Designing an antibody against a FeoA-like protein

This site poses a mixed chemical problem: a binder must cover nonpolar side chains while satisfying the arginines and exposed backbone groups among them. The target is a ferrous iron transporter FeoA-like domain-containing protein from Bacillaceae, and the binder is an antibody Fv.

Target sequence: MVLADLKQGEKATIKDLSSLNQLVKTRLMNLGIYLGSEVNVKTKMPLGGPCVVECNGQRIGIRLHEANSIRVEKK

Starting design: VH: EVQLVESGGGLVQPGGSLRLSCAASGFTFSVDAMNWVRQAPGKGLEWVGQIRSKRNKYTTHYAESVKGRFTISRDDSKNSLYLQMNSLKTEDTAVYYCARDDEDLFKYLGYWGQGTTVTVSS VL: DIVMTQTPLSLSVTPGQPASISCKSSQSLQLDPGTFELNWVLQKPGQSPQRLIYEASNRDSGVPDRFSGSGSGTDFTLKISRVEAEDVGVYYCMQTFPGYTFGQGTKLEIK

In silico complex, binder last:
Amino acid sequence: MVLADLKQGEKATIKDLSSLNQLVKTRLMNLGIYLGSEVNVKTKMPLGGPCVVECNGQRIGIRLHEANSIRVEKK
Amino acid sequence: EVQLVESGGGLVQPGGSLRLSCAASGFTFSVDAMNWVRQAPGKGLEWVGQIRSKRNKYTTHYAESVKGRFTISRDDSKNSLYLQMNSLKTEDTAVYYCARDDEDLFKYLGYWGQGTTVTVSS
Amino acid sequence: DIVMTQTPLSLSVTPGQPASISCKSSQSLQLDPGTFELNWVLQKPGQSPQRLIYEASNRDSGVPDRFSGSGSGTDFTLKISRVEAEDVGVYYCMQTFPGYTFGQGTKLEIK
């Protein structure tokens, strides 16, 4: 499943980031999101807005098209 | 150079329908999100809605003021964006712009057309 | 909905003098620690809108360096260091988080 499929309050582990362009991968890595990171979906903005996740105590917005390209495992 | 040209505006009675078109050139239309933004006479800008690219499954989103009455569609083979407006109200009177989002660079509403005028009047 | 509030709504500036426009959002526009979903748009008389600033502080291509954007969270500012006659028009801030909402606009005139 992809990160965009998660609902508010769900937790998942990052499984694949290889479909992201390099600028996005670098941004996420600098924010502490990499393979094996656990994320908690805090808010999904309406109208196609970003998915806000919590990772390592930080809130990070992941834009919808990025979230559609990040493979995750729920729980 | 990016070009966006709106057409299909006109005078229509309340309760009527109208279909706007936006012809795009100078960029890869199929990979970008496209928007409609309107401006009532003497007023500010109001976002109407958006259709995402094919890779984002052509999902659509609408402002609450138009939801259920307006439908956005696109034809990537014709580089064209459409706005079907039904059950028109006098409050829908505005200049309607199409505008482009570069989804890869996160550059939203960067290019705007010249607009087409819709007048809803009895 | 995220409400965008601009001040002032009208501004008359002597050519060569600075101008400043404030924009406040009802919610934080922070995507992450360093990224803010806020654009500035100018509509010159009789023209279509054009983007000036994206992500709060980045000038678009072809935008003169006398325009600068700043701010974070809910408070943002557009500054023009030296106003020229070609700068007249209506300036809008807009959030790019959900469903693109605009401020009311600030009309800039030369006096």

All structures here are modeled, so every binding effect is a prediction rather than a measurement. Numbering runs sequentially along each chain. Each trial alters the working design, the best so far, and its substitutions are dropped unless stated otherwise.

Trial 1. Problem: Does the light-chain T96→S variant gain or lose affinity for the target? Solution: Neither; predicted affinity is about unchanged. In this CDR-L3 position, neither threonine nor the smaller serine keeps a steady hold on the target. Heavy-chain Y108 loses its hydrogen bond to target R63, at no evident cost.

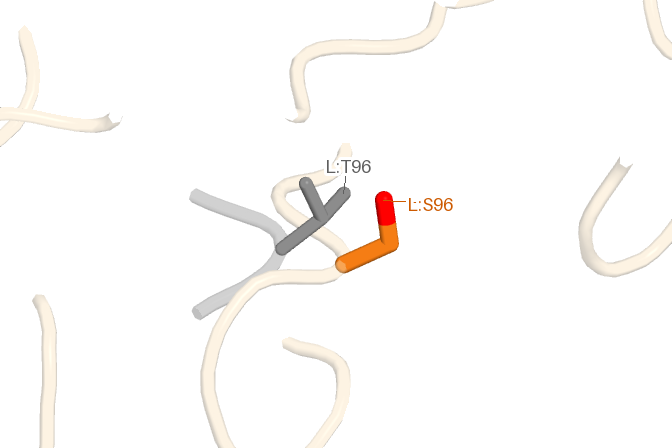
Light-chain T96→S, with no target residue near enough to draw; close-ups show the old side chain gray, the new one orange and target residues blue. Only one of the repeated predictions is pictured each time, with dashes for its possible hydrogen bonds; the description keeps to bonds found in a majority of the models.

Trial 2. Problem: With heavy-chain E103→L and light-chain E37→W and F97→W, does the antibody bind less or more avidly? Solution: Far less avidly, by prediction. In the working design, the E103 backbone hydrogen-bonds to target H65, E37 forms a salt bridge with target R63, and F97 rests against target M45 and P50. The variant cannot be placed reliably. Lost charge and added bulk are plausible causes, but no substitution can be singled out.

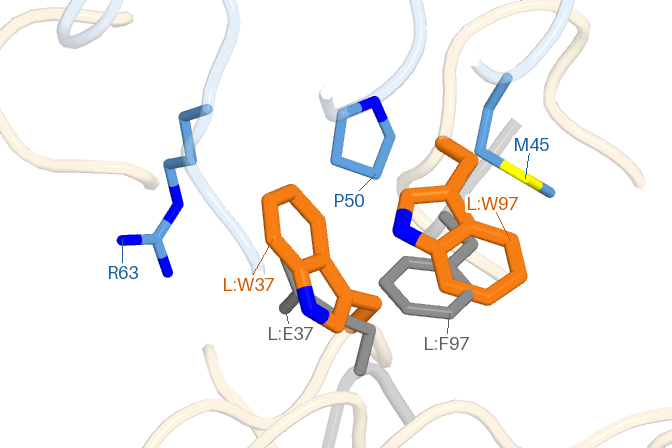
Light-chain F97→W and E37→W, with target M45, P50 and R63.

Trial 3. Problem: True or false: light-chain L31→I changes binding very little. Solution: False; predicted binding deteriorates. This CDR-L1 leucine lies against target P50, G61 and R63 and shares a backbone hydrogen bond with G61. The isoleucine variant has no dependable binding geometry. Since the two side chains are isomers, the position of the branch probably matters.

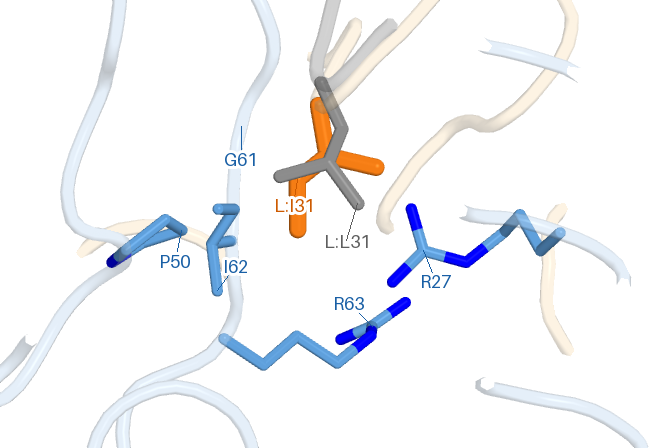
Light-chain L31→I, with target R27, P50, G61, I62 and R63.

Trial 4. Problem: Determine whether binding rises after light-chain D32→W, T96→S and P98→V. Solution: Yes, it is predicted to rise, and all three enter the working design. In CDR-L1, D32 forms a salt bridge with target R27 and touches target L31 and I60; W32 gives up the bridge and spreads across target V24, R27, L28, L31 and I60. V98 keeps proline's contacts with target M45 and P46 and adds L47. The S96 backbone hydrogen-bonds to target R63, while light-chain E55 loses its salt bridge to that arginine. Burying more nonpolar surface likely outweighs the lost charge pairs, though the credit cannot be assigned to any one substitution.

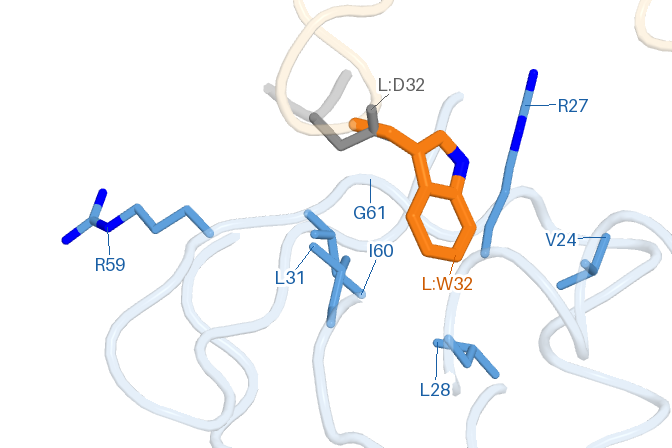
Light-chain D32→W, with target V24, R27, L28, L31 and I60 among the residues drawn.

Trial 5. Problem: How would light-chain L31→H, E37→F and F97→M change the interaction? Solution: They are predicted to weaken it greatly, and the new contacts are uncertain. Histidine puts a polar ring where leucine meets target P50, G61 and R63; phenylalanine cannot keep E37's salt bridge to target R63; and methionine replaces the ring lying on target P50. Their effects cannot be separated.

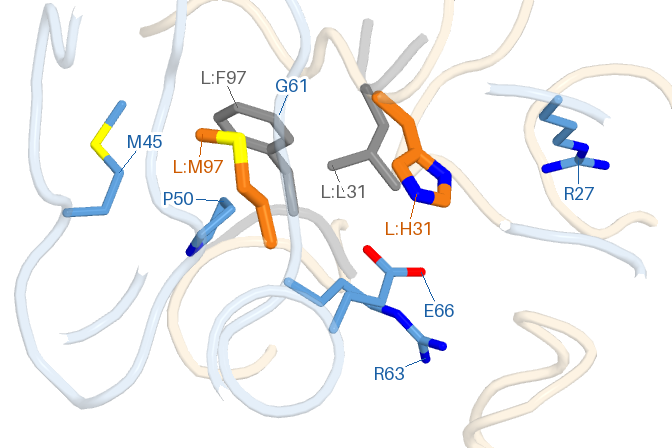
Light-chain L31→H and F97→M, with target R27, M45, P50, G61, R63 and E66.

Trial 6. Problem: Might the heavy-chain E103→Q variant bind more poorly? Solution: No; similar binding is expected. This CDR-H3 glutamate leans on target H65, which glutamine only grazes, and heavy-chain R55 gains a hydrogen bond to target S69. The negative charge appears dispensable.

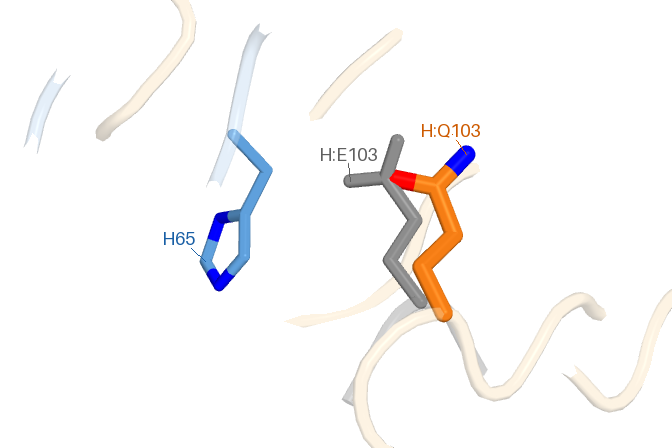
Heavy-chain E103→Q, with target H65.

Trial 7. Problem: Is affinity gained or lost with heavy-chain N56→Y and D104→H plus light-chain P33→H? Solution: Much predicted affinity is lost. Beforehand, N56 hydrogen-bonds to target N68, D104 hydrogen-bonds to target N21 and H65, and P33 sits against target L31 and I60. Larger rings may not fit these places, but without a trustworthy model of the variant the cause stays open.

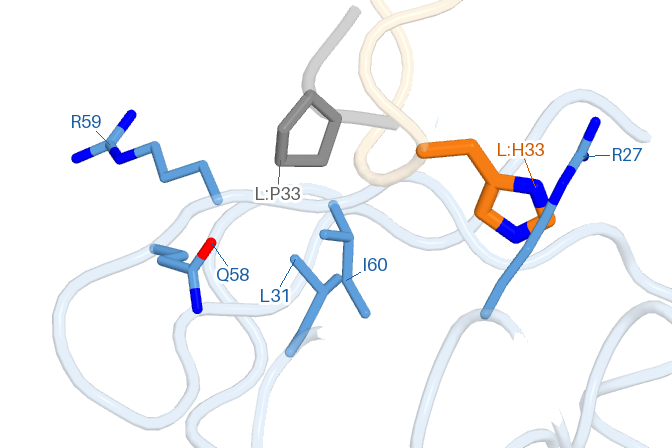
Light-chain P33→H, overlaid on the working design's pose, with target R27, L31, Q58, R59 and I60.

Trial 8. Problem: Does the light-chain G99→R variant bind less or more avidly than the working design? Solution: It is predicted to bind less avidly. The CDR-L3 glycine merely brushes target L47, whereas arginine brings a positive charge near target R63, suggesting repulsion. Hydrogen bonds from heavy-chain N56 to target N68 and from heavy-chain H61 to the target G48 backbone also disappear.

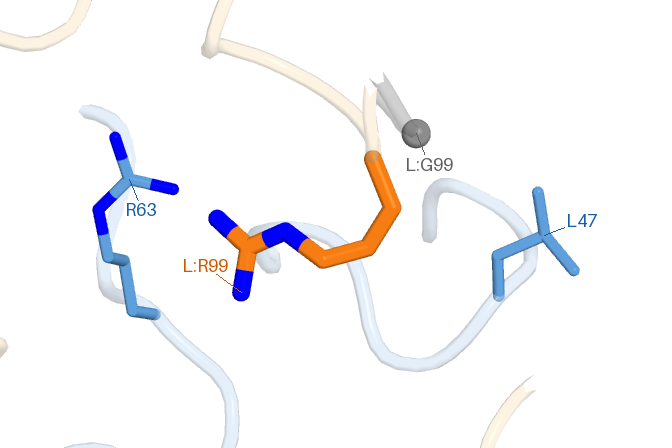
Light-chain G99→R, with target L47 and R63.

Trial 9. Problem: True or false: light-chain P33→F makes little difference to binding. Solution: False; predicted binding deteriorates sharply. Proline contacts target L31 and I60, while the phenylalanine variant finds no convincing placement. Nonpolar character alone seems insufficient, and CDR-L1 may depend on proline's compact shape or constrained backbone.

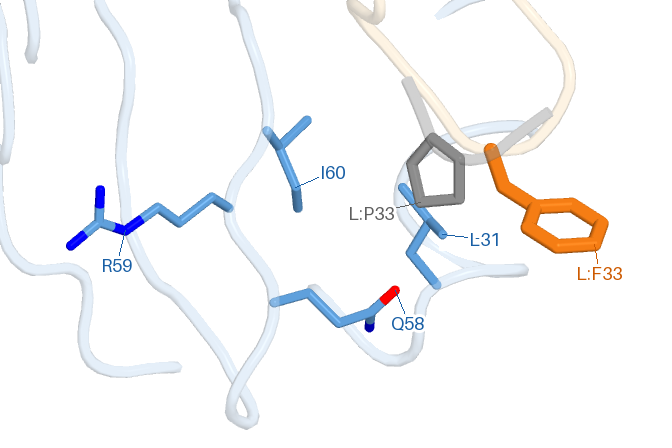
Light-chain P33→F, with target L31, Q58, R59 and I60.

Trial 10. Problem: Determine whether binding rises after light-chain L31→F. Solution: No, predicted binding falls. Phenylalanine keeps leucine's contacts, including the backbone bond to target G61, and also reaches target I62. However, target R63 loses its packing with light-chain E37 and its hydrogen bond to the light-chain S96 backbone. Taken with the isoleucine result, this suggests that leucine's particular shape suits the space beside that arginine.

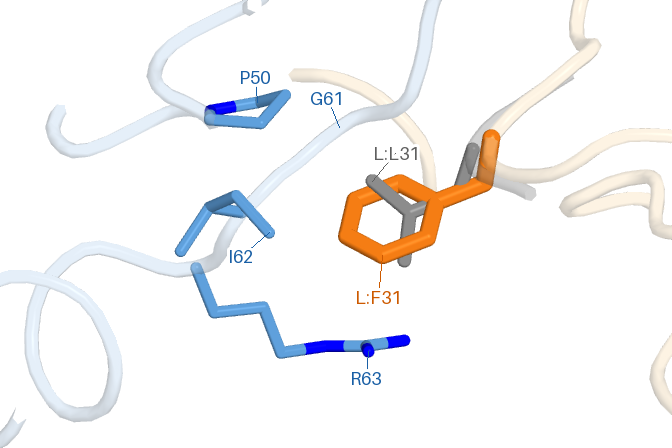
Light-chain L31→F, with target P50, G61, I62 and R63.

Trial 11. Problem: How would heavy-chain E103→Y change the interaction? Solution: Little change is predicted. Tyrosine rests on target H65 as glutamate does, although heavy-chain F106 loses contact with target E66. As with glutamine, the position seems tolerant of a different side chain.

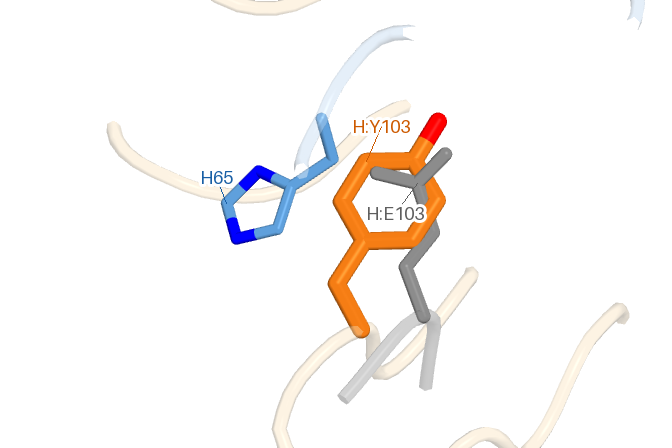
Heavy-chain E103→Y, with target H65.

Trial 12. Problem: Might the light-chain S96→E variant bind more poorly? Solution: No; binding is expected to be similar. Both residues hydrogen-bond to target R63 through their backbone, which may explain why the side chain matters little. The added carboxylate forms no salt bridge with the target.

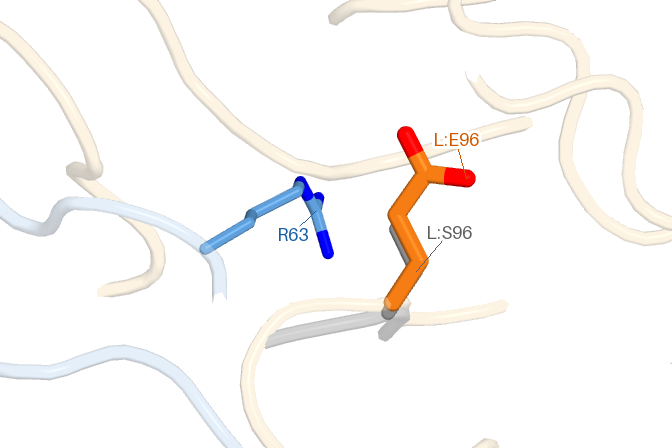
Light-chain S96→E, with target R63.

Trial 13. Problem: Does the antibody gain or lose affinity with light-chain E37→S, V98→G and G99→R? Solution: A large loss is predicted, with no reliable bound arrangement. The substitutions remove the carboxylate paired with target R63 and the side chain covering target M45, P46 and L47. They also introduce the arginine that is unfavorable alone in trial 8. Each may contribute.

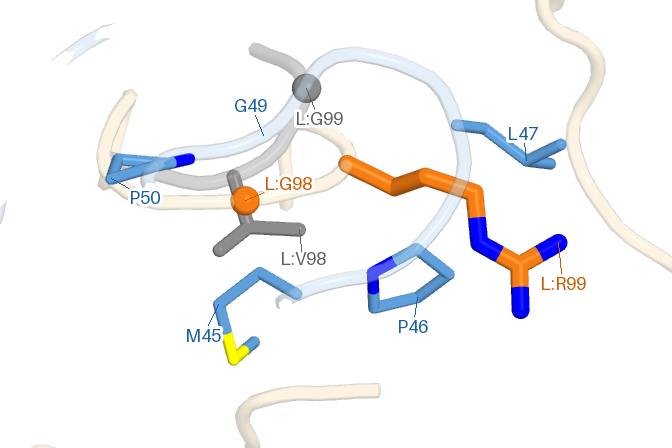
Light-chain V98→G and G99→R, with target M45, P46, L47, G49 and P50.

Trial 14. Problem: Would light-chain P33→L make the antibody bind less or more avidly? Solution: Far less avidly, according to the prediction. Leucine is chemically suited to proline's neighbors, target L31 and I60, yet the variant cannot be positioned with confidence. Like phenylalanine, it is larger and lacks proline's backbone ring, which again points to fit or loop shape.

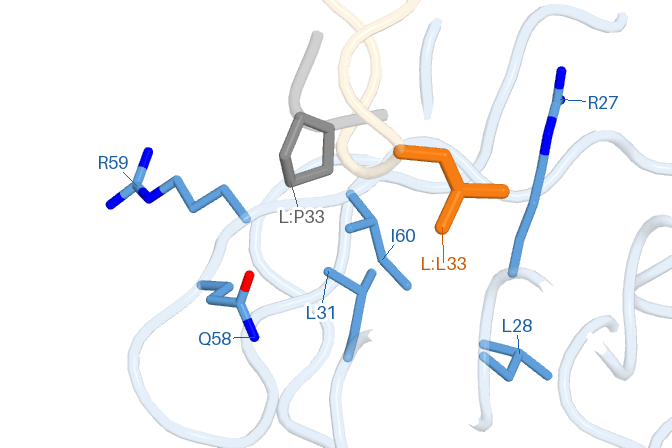
Light-chain P33→L, overlaid on the working design's pose, with target R27, L28, L31, Q58, R59 and I60.

Trial 15. Problem: True or false: light-chain F97→Q changes binding very little. Solution: False; predicted binding improves, and Q97 joins the working design. Phenylalanine at this stage contacts only target P50, while glutamine lies against M45 as well. Hydrogen bonds appear from the heavy-chain E103 backbone to target R63 and from heavy-chain D104 to target N21, although heavy-chain H61, F106 and Y108 each lose some contact. A slimmer, flexible side chain may let the loops settle more favorably.

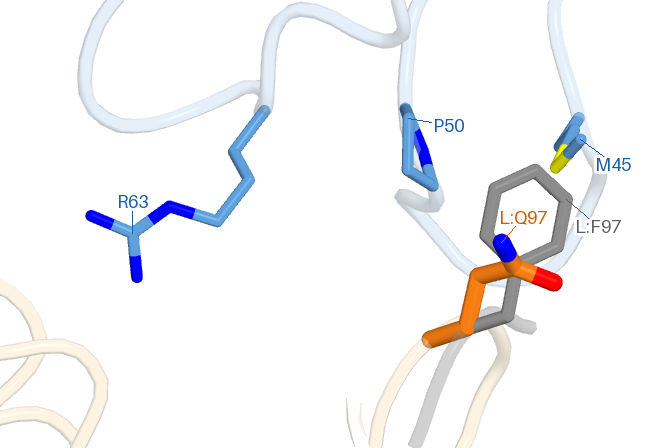
Light-chain F97→Q, with target M45, P50 and R63.

Trial 16. Problem: Determine whether binding rises after heavy-chain R52→L. Solution: No, it is predicted to fall. Leucine preserves this CDR-H2 position's contact with target L64 but cannot replace arginine's hydrogen bond to the target G48 backbone. The bonds newly made by heavy-chain E103 and D104 also vanish. Heavy-chain H61 regains its bond to target G48, but this and other gains apparently do not compensate.

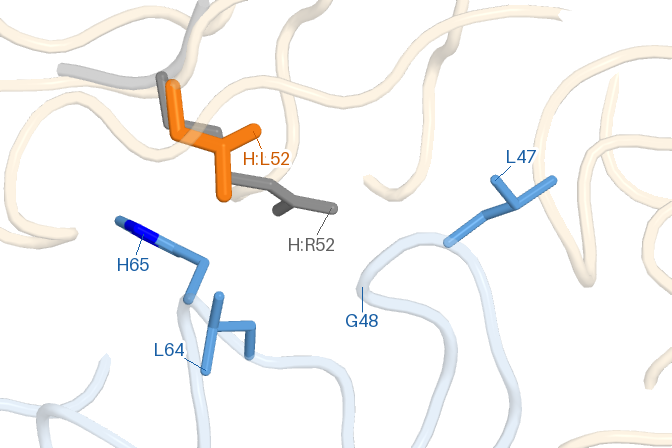
Heavy-chain R52→L, with target L47, G48, L64 and H65.

Trial 17. Problem: How would heavy-chain E103→T and Y108→G, with light-chain P33→A, change the interaction? Solution: They are expected to weaken it severely, and the modeled complex is too uncertain to interpret. In the working design, Y108 and the E103 backbone hydrogen-bond to target R63, and P33 meets target L31 and I60. Earlier trials make the loss of proline a suspect, but this one does not isolate it.

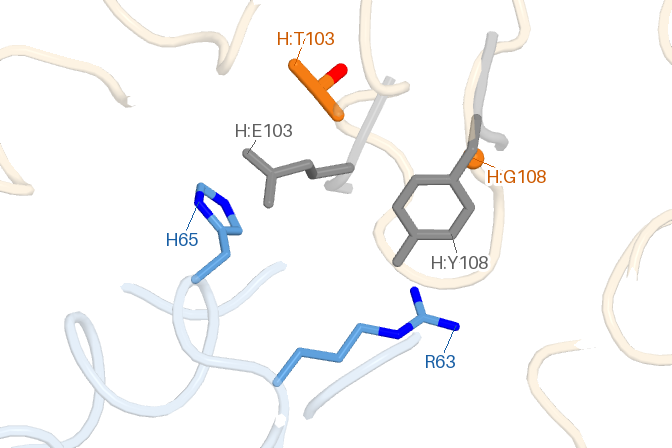
Heavy-chain E103→T and Y108→G, with target R63 and H65.

Trial 18. Problem: Might the heavy-chain L109→G variant bind more poorly? Solution: No; predicted binding is about the same. Neither residue makes lasting contact with the target, which probably explains why this CDR-H3 side chain can go. A new contact between heavy-chain W47 and target L47 brings no clear benefit.

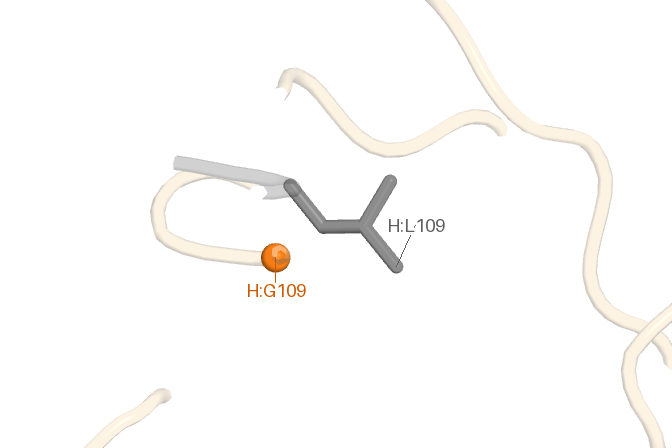
Heavy-chain L109→G, with no target residue near enough to draw.

The best design overall comes from trial 15 and carries light-chain D32→W, T96→S, F97→Q and P98→V. It is predicted to bind far better than the starting design, with moderate confidence in its modeled interface.

Final design: VH: EVQLVESGGGLVQPGGSLRLSCAASGFTFSVDAMNWVRQAPGKGLEWVGQIRSKRNKYTTHYAESVKGRFTISRDDSKNSLYLQMNSLKTEDTAVYYCARDDEDLFKYLGYWGQGTTVTVSS VL: DIVMTQTPLSLSVTPGQPASISCKSSQSLQLWPGTFELNWVLQKPGQSPQRLIYEASNRDSGVPDRFSGSGSGTDFTLKISRVEAEDVGVYYCMQSQVGYTFGQGTKLEIK

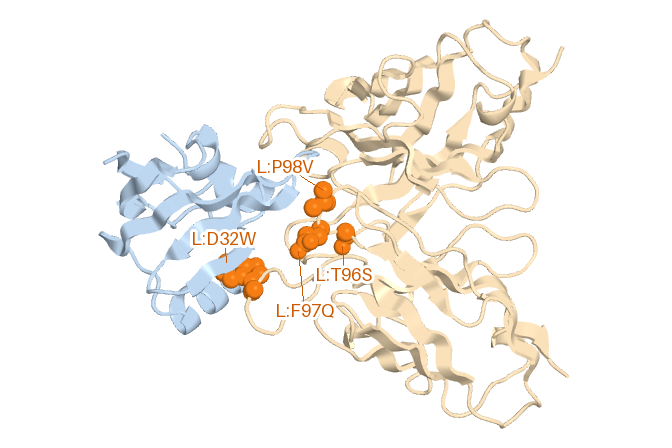
The whole final complex, with the target pale blue, the binder pale orange and side chains that differ from the start as orange spheres.

What does this target want from a binder? The predictions favor closely fitted cover for its nonpolar surfaces. In the light chain, that means leucine at 31 beside target P50 and G61, and proline at 33 against target L31 and I60. Tryptophan at 32, across the helix bearing target V24 and L28, and valine at 98, on target M45 to L47, are favored as part of a joint change. At light-chain 97, glutamine is preferred to phenylalanine.

The favored design also supplies polar partners: heavy-chain R52 for the target G48 backbone, heavy-chain N56 and D104 around target N21, H65 and N68, and heavy-chain Y108 for target R63, against which heavy-chain F106 also rests. Of these, only R52 is tested alone. Heavy-chain 103 and 109 and light-chain 96 tolerate the single substitutions tried.

The predictions argue against replacing light-chain L31 or P33, removing the hydrogen-bond donor at heavy-chain 52, or placing positive charge near target R63 at light-chain 99. Keeping light-chain E37 is prudent but less well supported, since it changes only alongside other residues and its salt bridge is absent from the final model.